Engineer: The target is a MarR family transcriptional regulator from a Chloroflexota bacterium: MPGQMYDPAIQRAVLEKLARWRQLPEGDLIGMLSPVERLRYRPEALDDLEWDGLIVARDAGDERVVSITEAGEAWLRQRGGIQSEGGGAA

The starting minibinder is: QEPSPEDFAEYANVVLNRAAERMAKSGDAEKAARVQARIQELLRKIFEGGAASYLRYHEEASRLIRSLQ

Modelled complex:
Amino acid sequence: MPGQMYDPAIQRAVLEKLARWRQLPEGDLIGMLSPVERLRYRPEALDDLEWDGLIVARDAGDERVVSITEAGEAWLRQRGGIQSEGGGAA
Amino acid sequence: QEPSPEDFAEYANVVLNRAAERMAKSGDAEKAARVQARIQELLRKIFEGGAASYLRYHEEASRLIRSLQ
Repeated sequence: MPGQMYDPAIQRAVLEKLARWRQLPEGDLIGMLSPVERLRYRPEALDDLEWDGLIVARDAGDERVVSITEAGEAWLRQRGGIQSEGGGAA
Repeated sequence: QEPSPEDFAEYANVVLNRAAERMAKSGDAEKAARVQARIQELLRKIFEGGAASYLRYHEEASRLIRSLQ
């Protein structure tokens, strides 16, 4: 899978913000990430999430505006109980 | 799926800071200050009043925040 940027912590963080706020400009989304998450964030993360059908991105002039899909919300529910990186949040 | 008041404050601050930067660049500093002051006032009410204040003020705050996005 060339081009797939596998970073489950960033994918989860992005989806969690979008599940809470539904729709965010990319800049506001980045601003709500932790400092460590911002260092790891790449714009391609949104491309990967959109390719997987977990978000929808649209061009809004200066930046993309991003919304979560039902698949993205389901992804969070399934993986929230399995992956150890989120285990401490429970 | 309901955000806590702390999560709402973080969201508001992110949006406000970015909006303030844009307004300062465009010369609308006075408008930015008024909007910022209004949102800070709503956040203060939310934090001072607990859950009931959150339910009362969060929709107005959300609407104003979205207008800045």

Analyst: All structures and outcomes here are computed predictions, not measurements, and real binding may differ.

Engineer: What does Y54H+E59V do, in the binder's third helix?

Analyst: It is predicted to be strongly deleterious. Neither Tyr54 nor Glu59 has a steady contact with the target in the starting design, yet the variant cannot be placed with confidence. The contacts don't explain this, and neither mutation can be singled out.

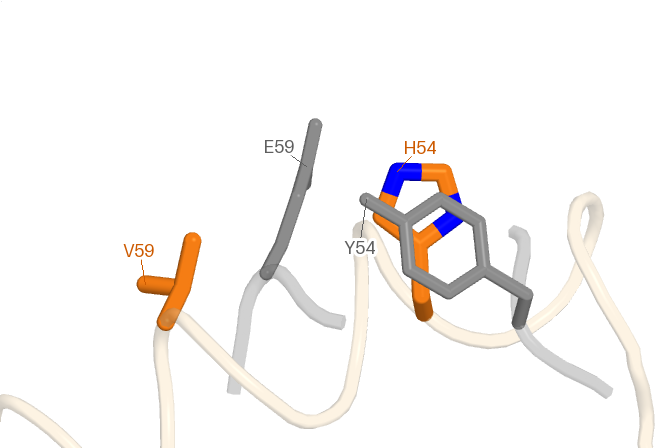
Y54H+E59V is overlaid on the earlier pose, with old side chains gray and new ones orange; target residues, blue in close-ups, are too distant to appear. Only one of the repeated predictions is pictured each time, with dashes for its possible hydrogen bonds; the description keeps to bonds found in a majority of the models.

Engineer: And Y11K, in the first helix?

Analyst: Expect a large reduction in affinity. Binder Tyr11 rests against the target's Trp21, Leu24 and Met32, and with lysine no reliable pose emerges. A flexible, charged side chain is probably a poor substitute for a ring on this hydrophobic patch.

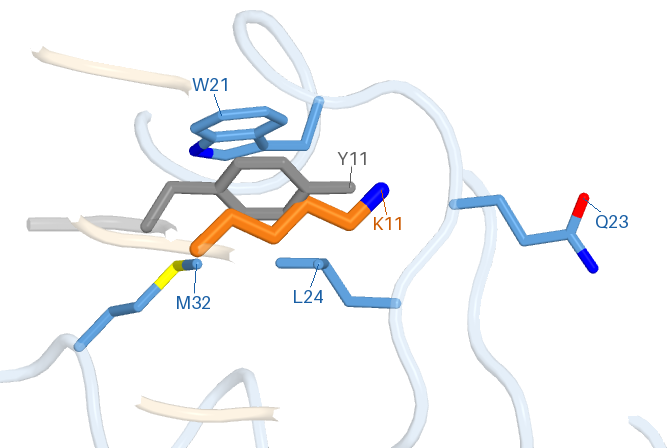
Y11K is shown with target Trp21, Gln23, Leu24 and Met32.

Engineer: How does A51L fare, in the third helix?

Analyst: It is predicted to destabilize the complex. Neither alanine nor the larger leucine touches the target consistently here, so the contacts offer no reason.

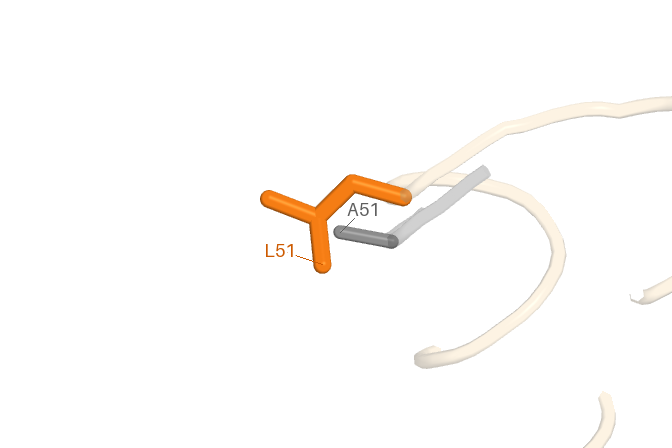
A51L is shown with no target residue near enough to draw.

Engineer: What about Y11F?

Analyst: That is predicted to be highly deleterious. Phenylalanine retains the ring that meets target Trp21, Leu24 and Met32, but the binder's placement becomes uncertain. The tyrosine hydroxyl therefore seems to matter, although it has no steady hydrogen bond to the target in this design.

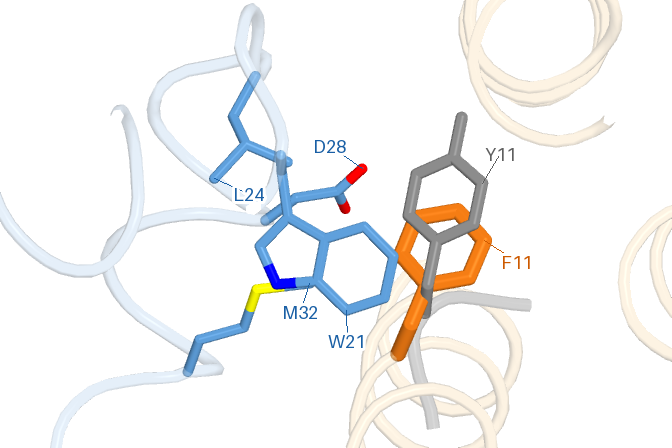
Y11F appears beside target Trp21, Leu24, Asp28 and Met32.

Engineer: What happens with R66S, toward the end of the third helix?

Analyst: It is predicted to be beneficial, and becomes the template for further mutations. Arg66 has no steady partner on the target, whereas Ser66 hydrogen-bonds to target Asp62. The pose also shifts: binder Asp7 settles against target Trp21, and binder Glu10 gains a salt bridge to target Lys17 and contact with target Met32. Binder Gln69 lets go of target Pro25 and Asp28. The benefit may come from both the short polar side chain and the new seating.

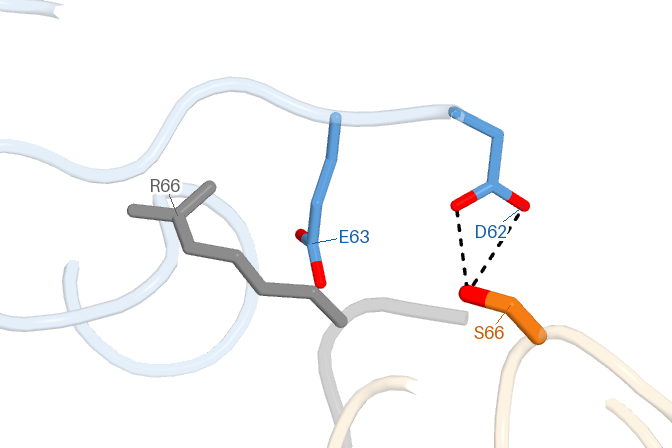
R66S is shown near target Asp62 and Glu63, with the old binder overlaid on the new pose.

Engineer: On that template, what does R18T do in the first helix?

Analyst: It is expected to reduce affinity sharply. Binder Arg18 lies against target Gly27 and Asp28 and forms salt bridges with target Asp28 and Glu63. Threonine yields no dependable pose, plausibly because it has neither the reach nor the charge to engage those acids.

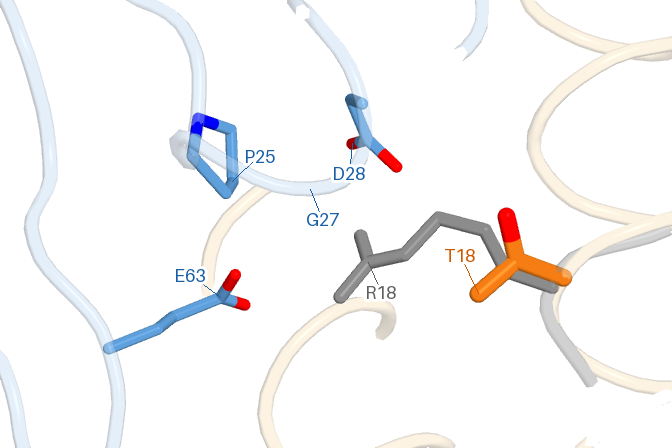
R18T is overlaid on the earlier pose beside target Pro25, Gly27, Asp28 and Glu63.

Engineer: And E2Q, in the binder's opening loop?

Analyst: The prediction is a strongly destabilized complex. Glu2 only grazes target Arg20, yet glutamine leaves the pose unresolved. Lost attraction between opposite charges could contribute, though so faint a contact hardly accounts for the size of the effect.

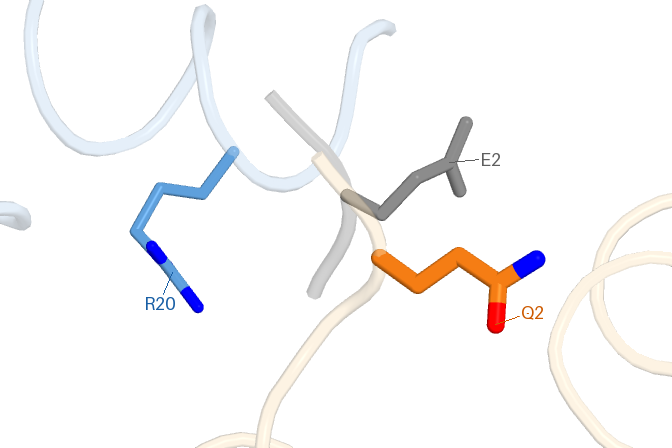
E2Q is shown with target Arg20.

Engineer: What about Y54H+H58S, both in the third helix?

Analyst: Together they are predicted to be strongly deleterious. In the current template, Tyr54 leans on target Trp21 and hydrogen-bonds to the backbone of target Gln23. Binder His58 hydrogen-bonds to that same glutamine and sits against it and target Pro25. The variant has no trustworthy pose, and this pair alone cannot show which mutation is responsible.

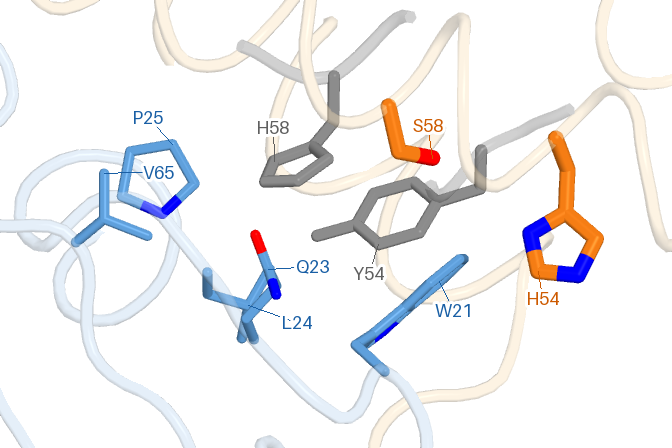
Y54H+H58S is overlaid on the earlier pose with target Trp21, Gln23, Leu24, Pro25 and Val65.

Engineer: How does E10Q do, in the first helix?

Analyst: Affinity is expected to fall. Glu10 pairs with target Lys17 and rests on target Met32, while the uncharged Gln10 loses the salt bridge and only brushes the methionine. The pose shifts, binder Asp7 and Tyr54 come away from target Trp21, and Tyr54 loses its bond to the backbone of target Gln23. The charge pair may help hold the whole binder in register.

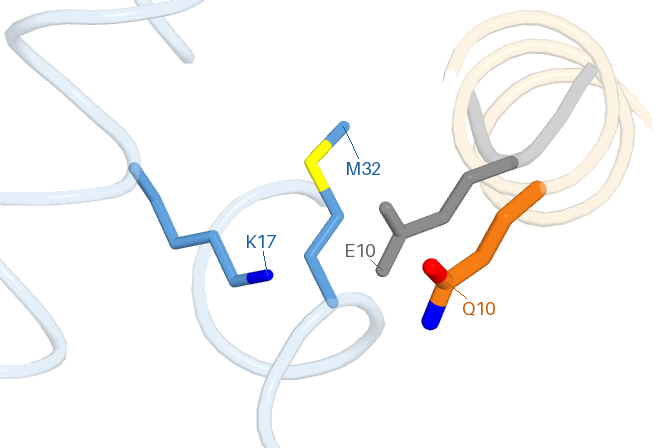
E10Q appears with target Lys17 and Met32.

Engineer: What does Y11M give?

Analyst: It is predicted to destabilize the complex greatly. In this template Tyr11 contacts target Trp21 and Met32, and with methionine the binder has no settled position. Lysine, phenylalanine and methionine all fare badly, which suggests that hydrophobicity is not enough and that the site favors ring and hydroxyl together.

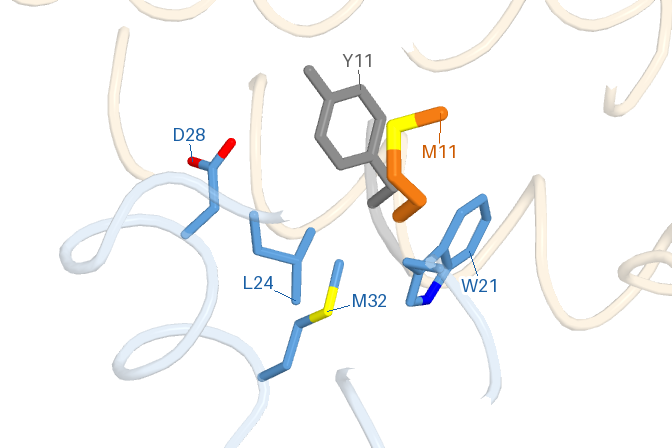
Y11M is shown among target Trp21, Leu24, Asp28 and Met32.

Engineer: And L55H, in the third helix?

Analyst: A strongly deleterious effect is predicted. Binder Leu55 nestles against target Gln23, and histidine gives no reliable placement. A flat, polar ring may fit the glutamine's carbon chain less well than leucine does.

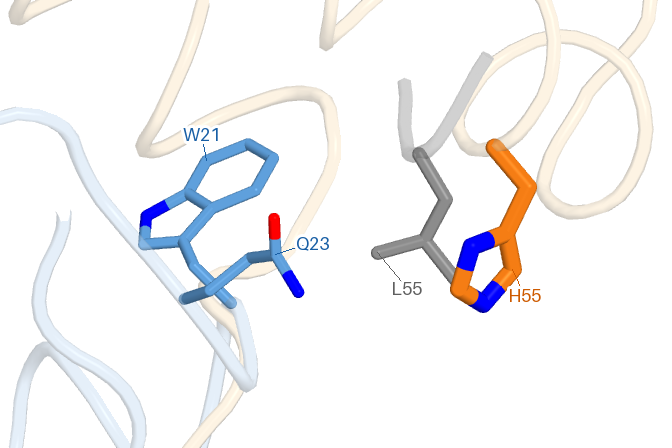
L55H is overlaid on the earlier pose near target Trp21 and Gln23.

Engineer: What about L55K at the same position?

Analyst: This too is expected to reduce affinity greatly. Leucine's contact with target Gln23 again gives way to an uncertain pose. Histidine and lysine differ in shape but are both more polar than leucine, so a nonpolar side chain appears to be preferred.

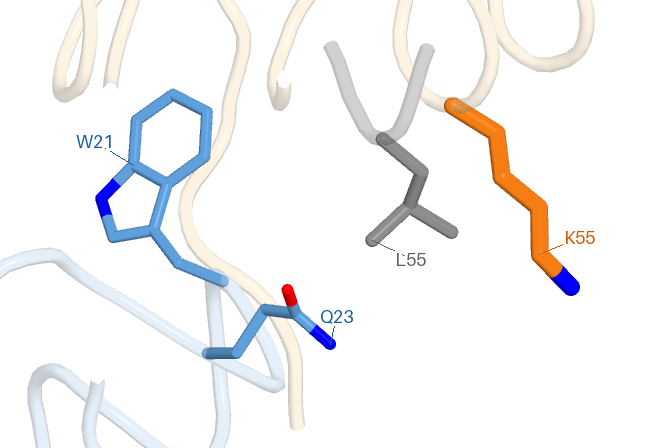
L55K is laid onto the earlier pose beside target Trp21 and Gln23.

Engineer: How does H58T fare?

Analyst: It is predicted to be deleterious. His58 hydrogen-bonds to target Gln23 and lies against it and target Pro25, whereas Thr58 only skims those two and target Asp28. Binder Glu59 gains contact with target Val65, and binder Glu10 loses contact with target Met32. Threonine is probably too short to take over the ring's role.

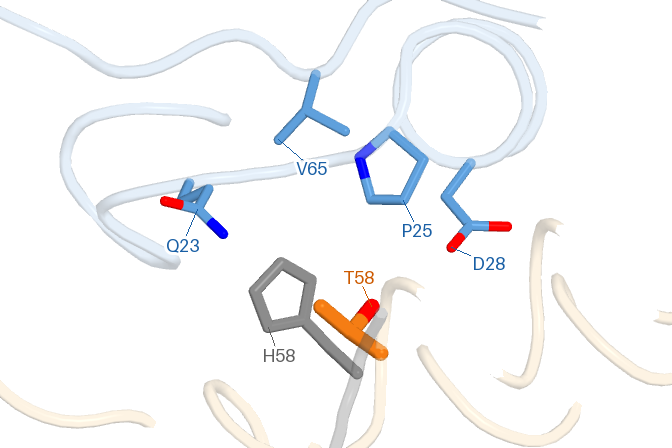
H58T is shown with target Gln23, Pro25, Asp28 and Val65.

Engineer: And the neighboring mutation, E59D?

Analyst: The complex is predicted to be much less stable. In this template Glu59 forms a salt bridge with target Arg58, and with aspartate the binder cannot be confidently positioned. The charge is the same but the side chain is one carbon shorter, pointing to reach, or perhaps to aspartate's poorer fit in helices.

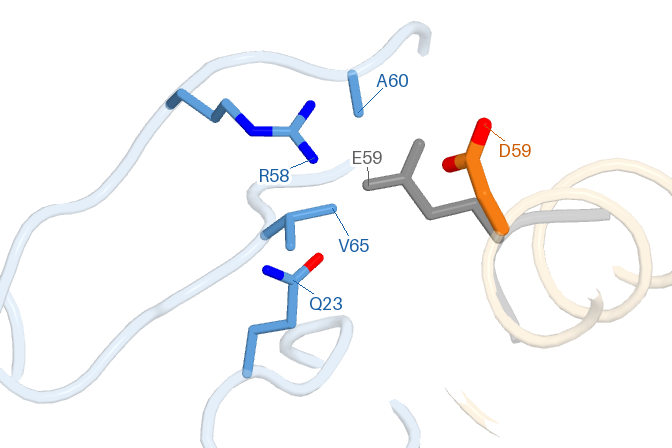
E59D is overlaid on the earlier pose with target Gln23, Arg58, Ala60 and Val65.

Engineer: What does V15Q do, in the first helix?

Analyst: It is predicted to be highly deleterious. Binder Val15 makes only glancing contact with target Asp28, yet glutamine leaves no dependable pose. That contact doesn't explain so large a loss.

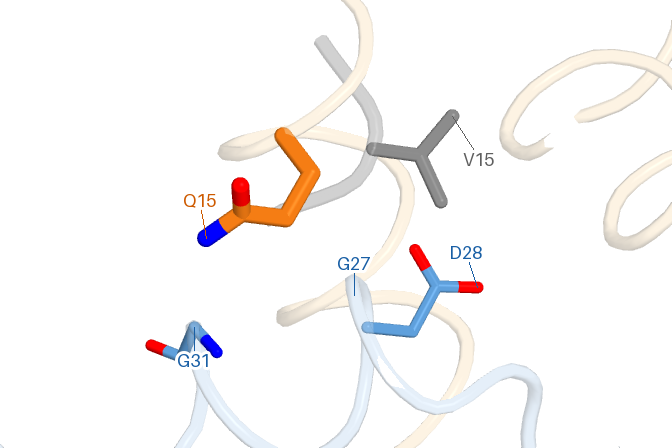
V15Q is laid onto the earlier pose near target Gly27, Asp28 and Gly31.

Engineer: What about E2F?

Analyst: Affinity is expected to drop steeply. Glu2 sits at the edge of contact with target Arg20, and phenylalanine makes the placement uncertain. Both substitutions here remove a negative charge, so that charge may matter more than the slight contact implies.

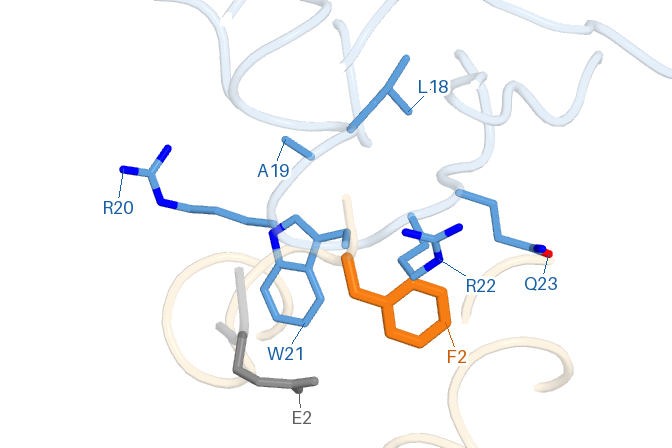
E2F is shown with target Leu18 through Gln23, including Arg20 and Trp21.

Engineer: And Y54H alone?

Analyst: It is predicted to stabilize the complex, and joins R66S in the template. His54 keeps tyrosine's contact with target Trp21 but lacks its hydrogen bond to the backbone of target Gln23. Binder Tyr11 now touches and hydrogen-bonds to target Asp28, binder His58 reaches target Leu24, and binder Glu10 leaves target Met32. The smaller ring may let its neighbors settle better.

Since Y54H+H58S starts from the same template, its predicted loss points to H58S, at least alongside His54. Y54H+E59V comes from the starting design, so it cannot be separated in the same way.

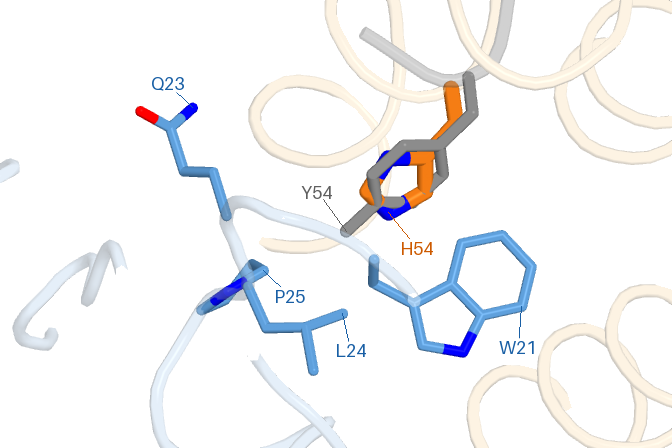
Y54H appears with target Trp21, Gln23, Leu24 and Pro25.

Engineer: What happens with A51L+S66N, both in the third helix?

Analyst: The pair is expected to enhance affinity, and both mutations are kept. Ala51 has no steady target contact, but Leu51 lies against target Trp21 and Arg22. Asn66 preserves serine's contact and hydrogen bond with target Asp62 and adds a hydrogen bond to target Glu63. Binder His54 gains a bond to the backbone of target Gln23. Binder Arg18 gains packing against target Asp28 but loses its salt bridge to target Glu63, and binder Tyr11 releases target Asp28.

Added nonpolar surface and a longer polar reach could both help, but neither mutation can take the credit alone. A51L is predicted to be deleterious in the starting design, where it finds no partner, so any value it has probably depends on the pose.

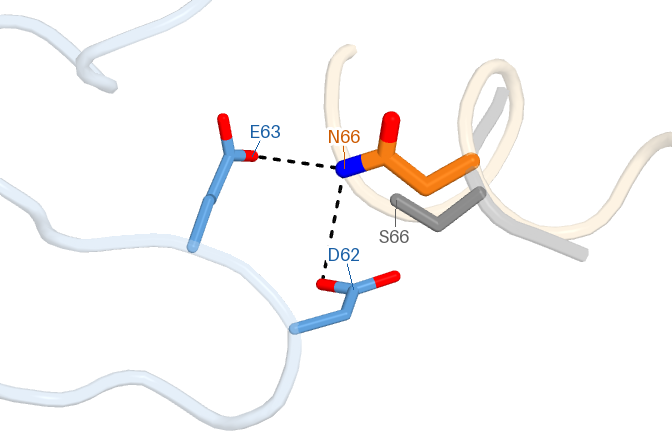
S66N is shown with target Asp62 and Glu63.

Engineer: Which design comes out best overall?

Analyst: The one carrying A51L+Y54H+R66N relative to the start. It is predicted to form a far more stable complex than the starting design, with a confidently modelled interface. Its sequence is: QEPSPEDFAEYANVVLNRAAERMAKSGDAEKAARVQARIQELLRKIFEGGLASHLRYHEEASRLINSLQ

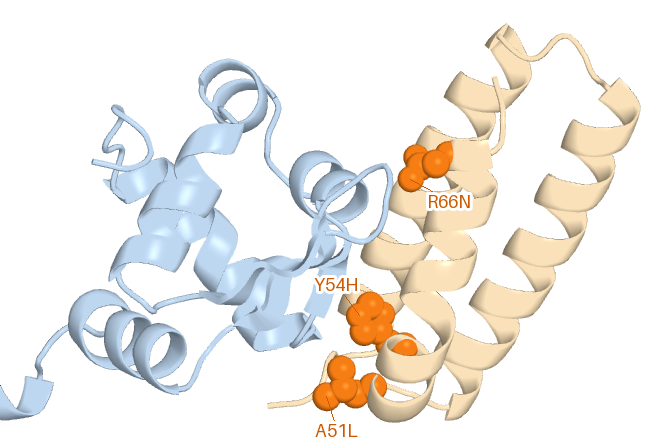
The whole final complex shows the target in pale blue and the binder in pale orange, with side chains that differ from the start as orange spheres.

Engineer: What does this target want from a binder?

Analyst: The predictions favor surrounding target Trp21, here with binder Pro3, Asp7, Phe8, Tyr11, Leu51 and His54. Position 11 favors tyrosine, which also covers target Leu24 and Met32, while binder Val14 adds nonpolar contact with target Gly31 and Met32. Along the target strand from Gln23 to Pro25, they favor histidines at binder positions 54 and 58, which both pack and hydrogen-bond, with leucine retained at 55.

Around that core they favor complementary charges with enough reach: binder Asp7 to target Arg20, binder Glu10 to target Lys17, binder Arg18 to target Asp28, and binder Glu59 to target Arg58. At binder position 66, a compact, neutral hydrogen-bonding side chain suits target Asp62 and Glu63.

In the binder, the predictions argue against replacing Tyr11, shortening Arg18, His58 or Glu59, neutralizing Glu2 or Glu10, and putting polar side chains in place of Val15 or Leu55. They also favor caution at the margins, where even a residue with little target contact can be costly to change.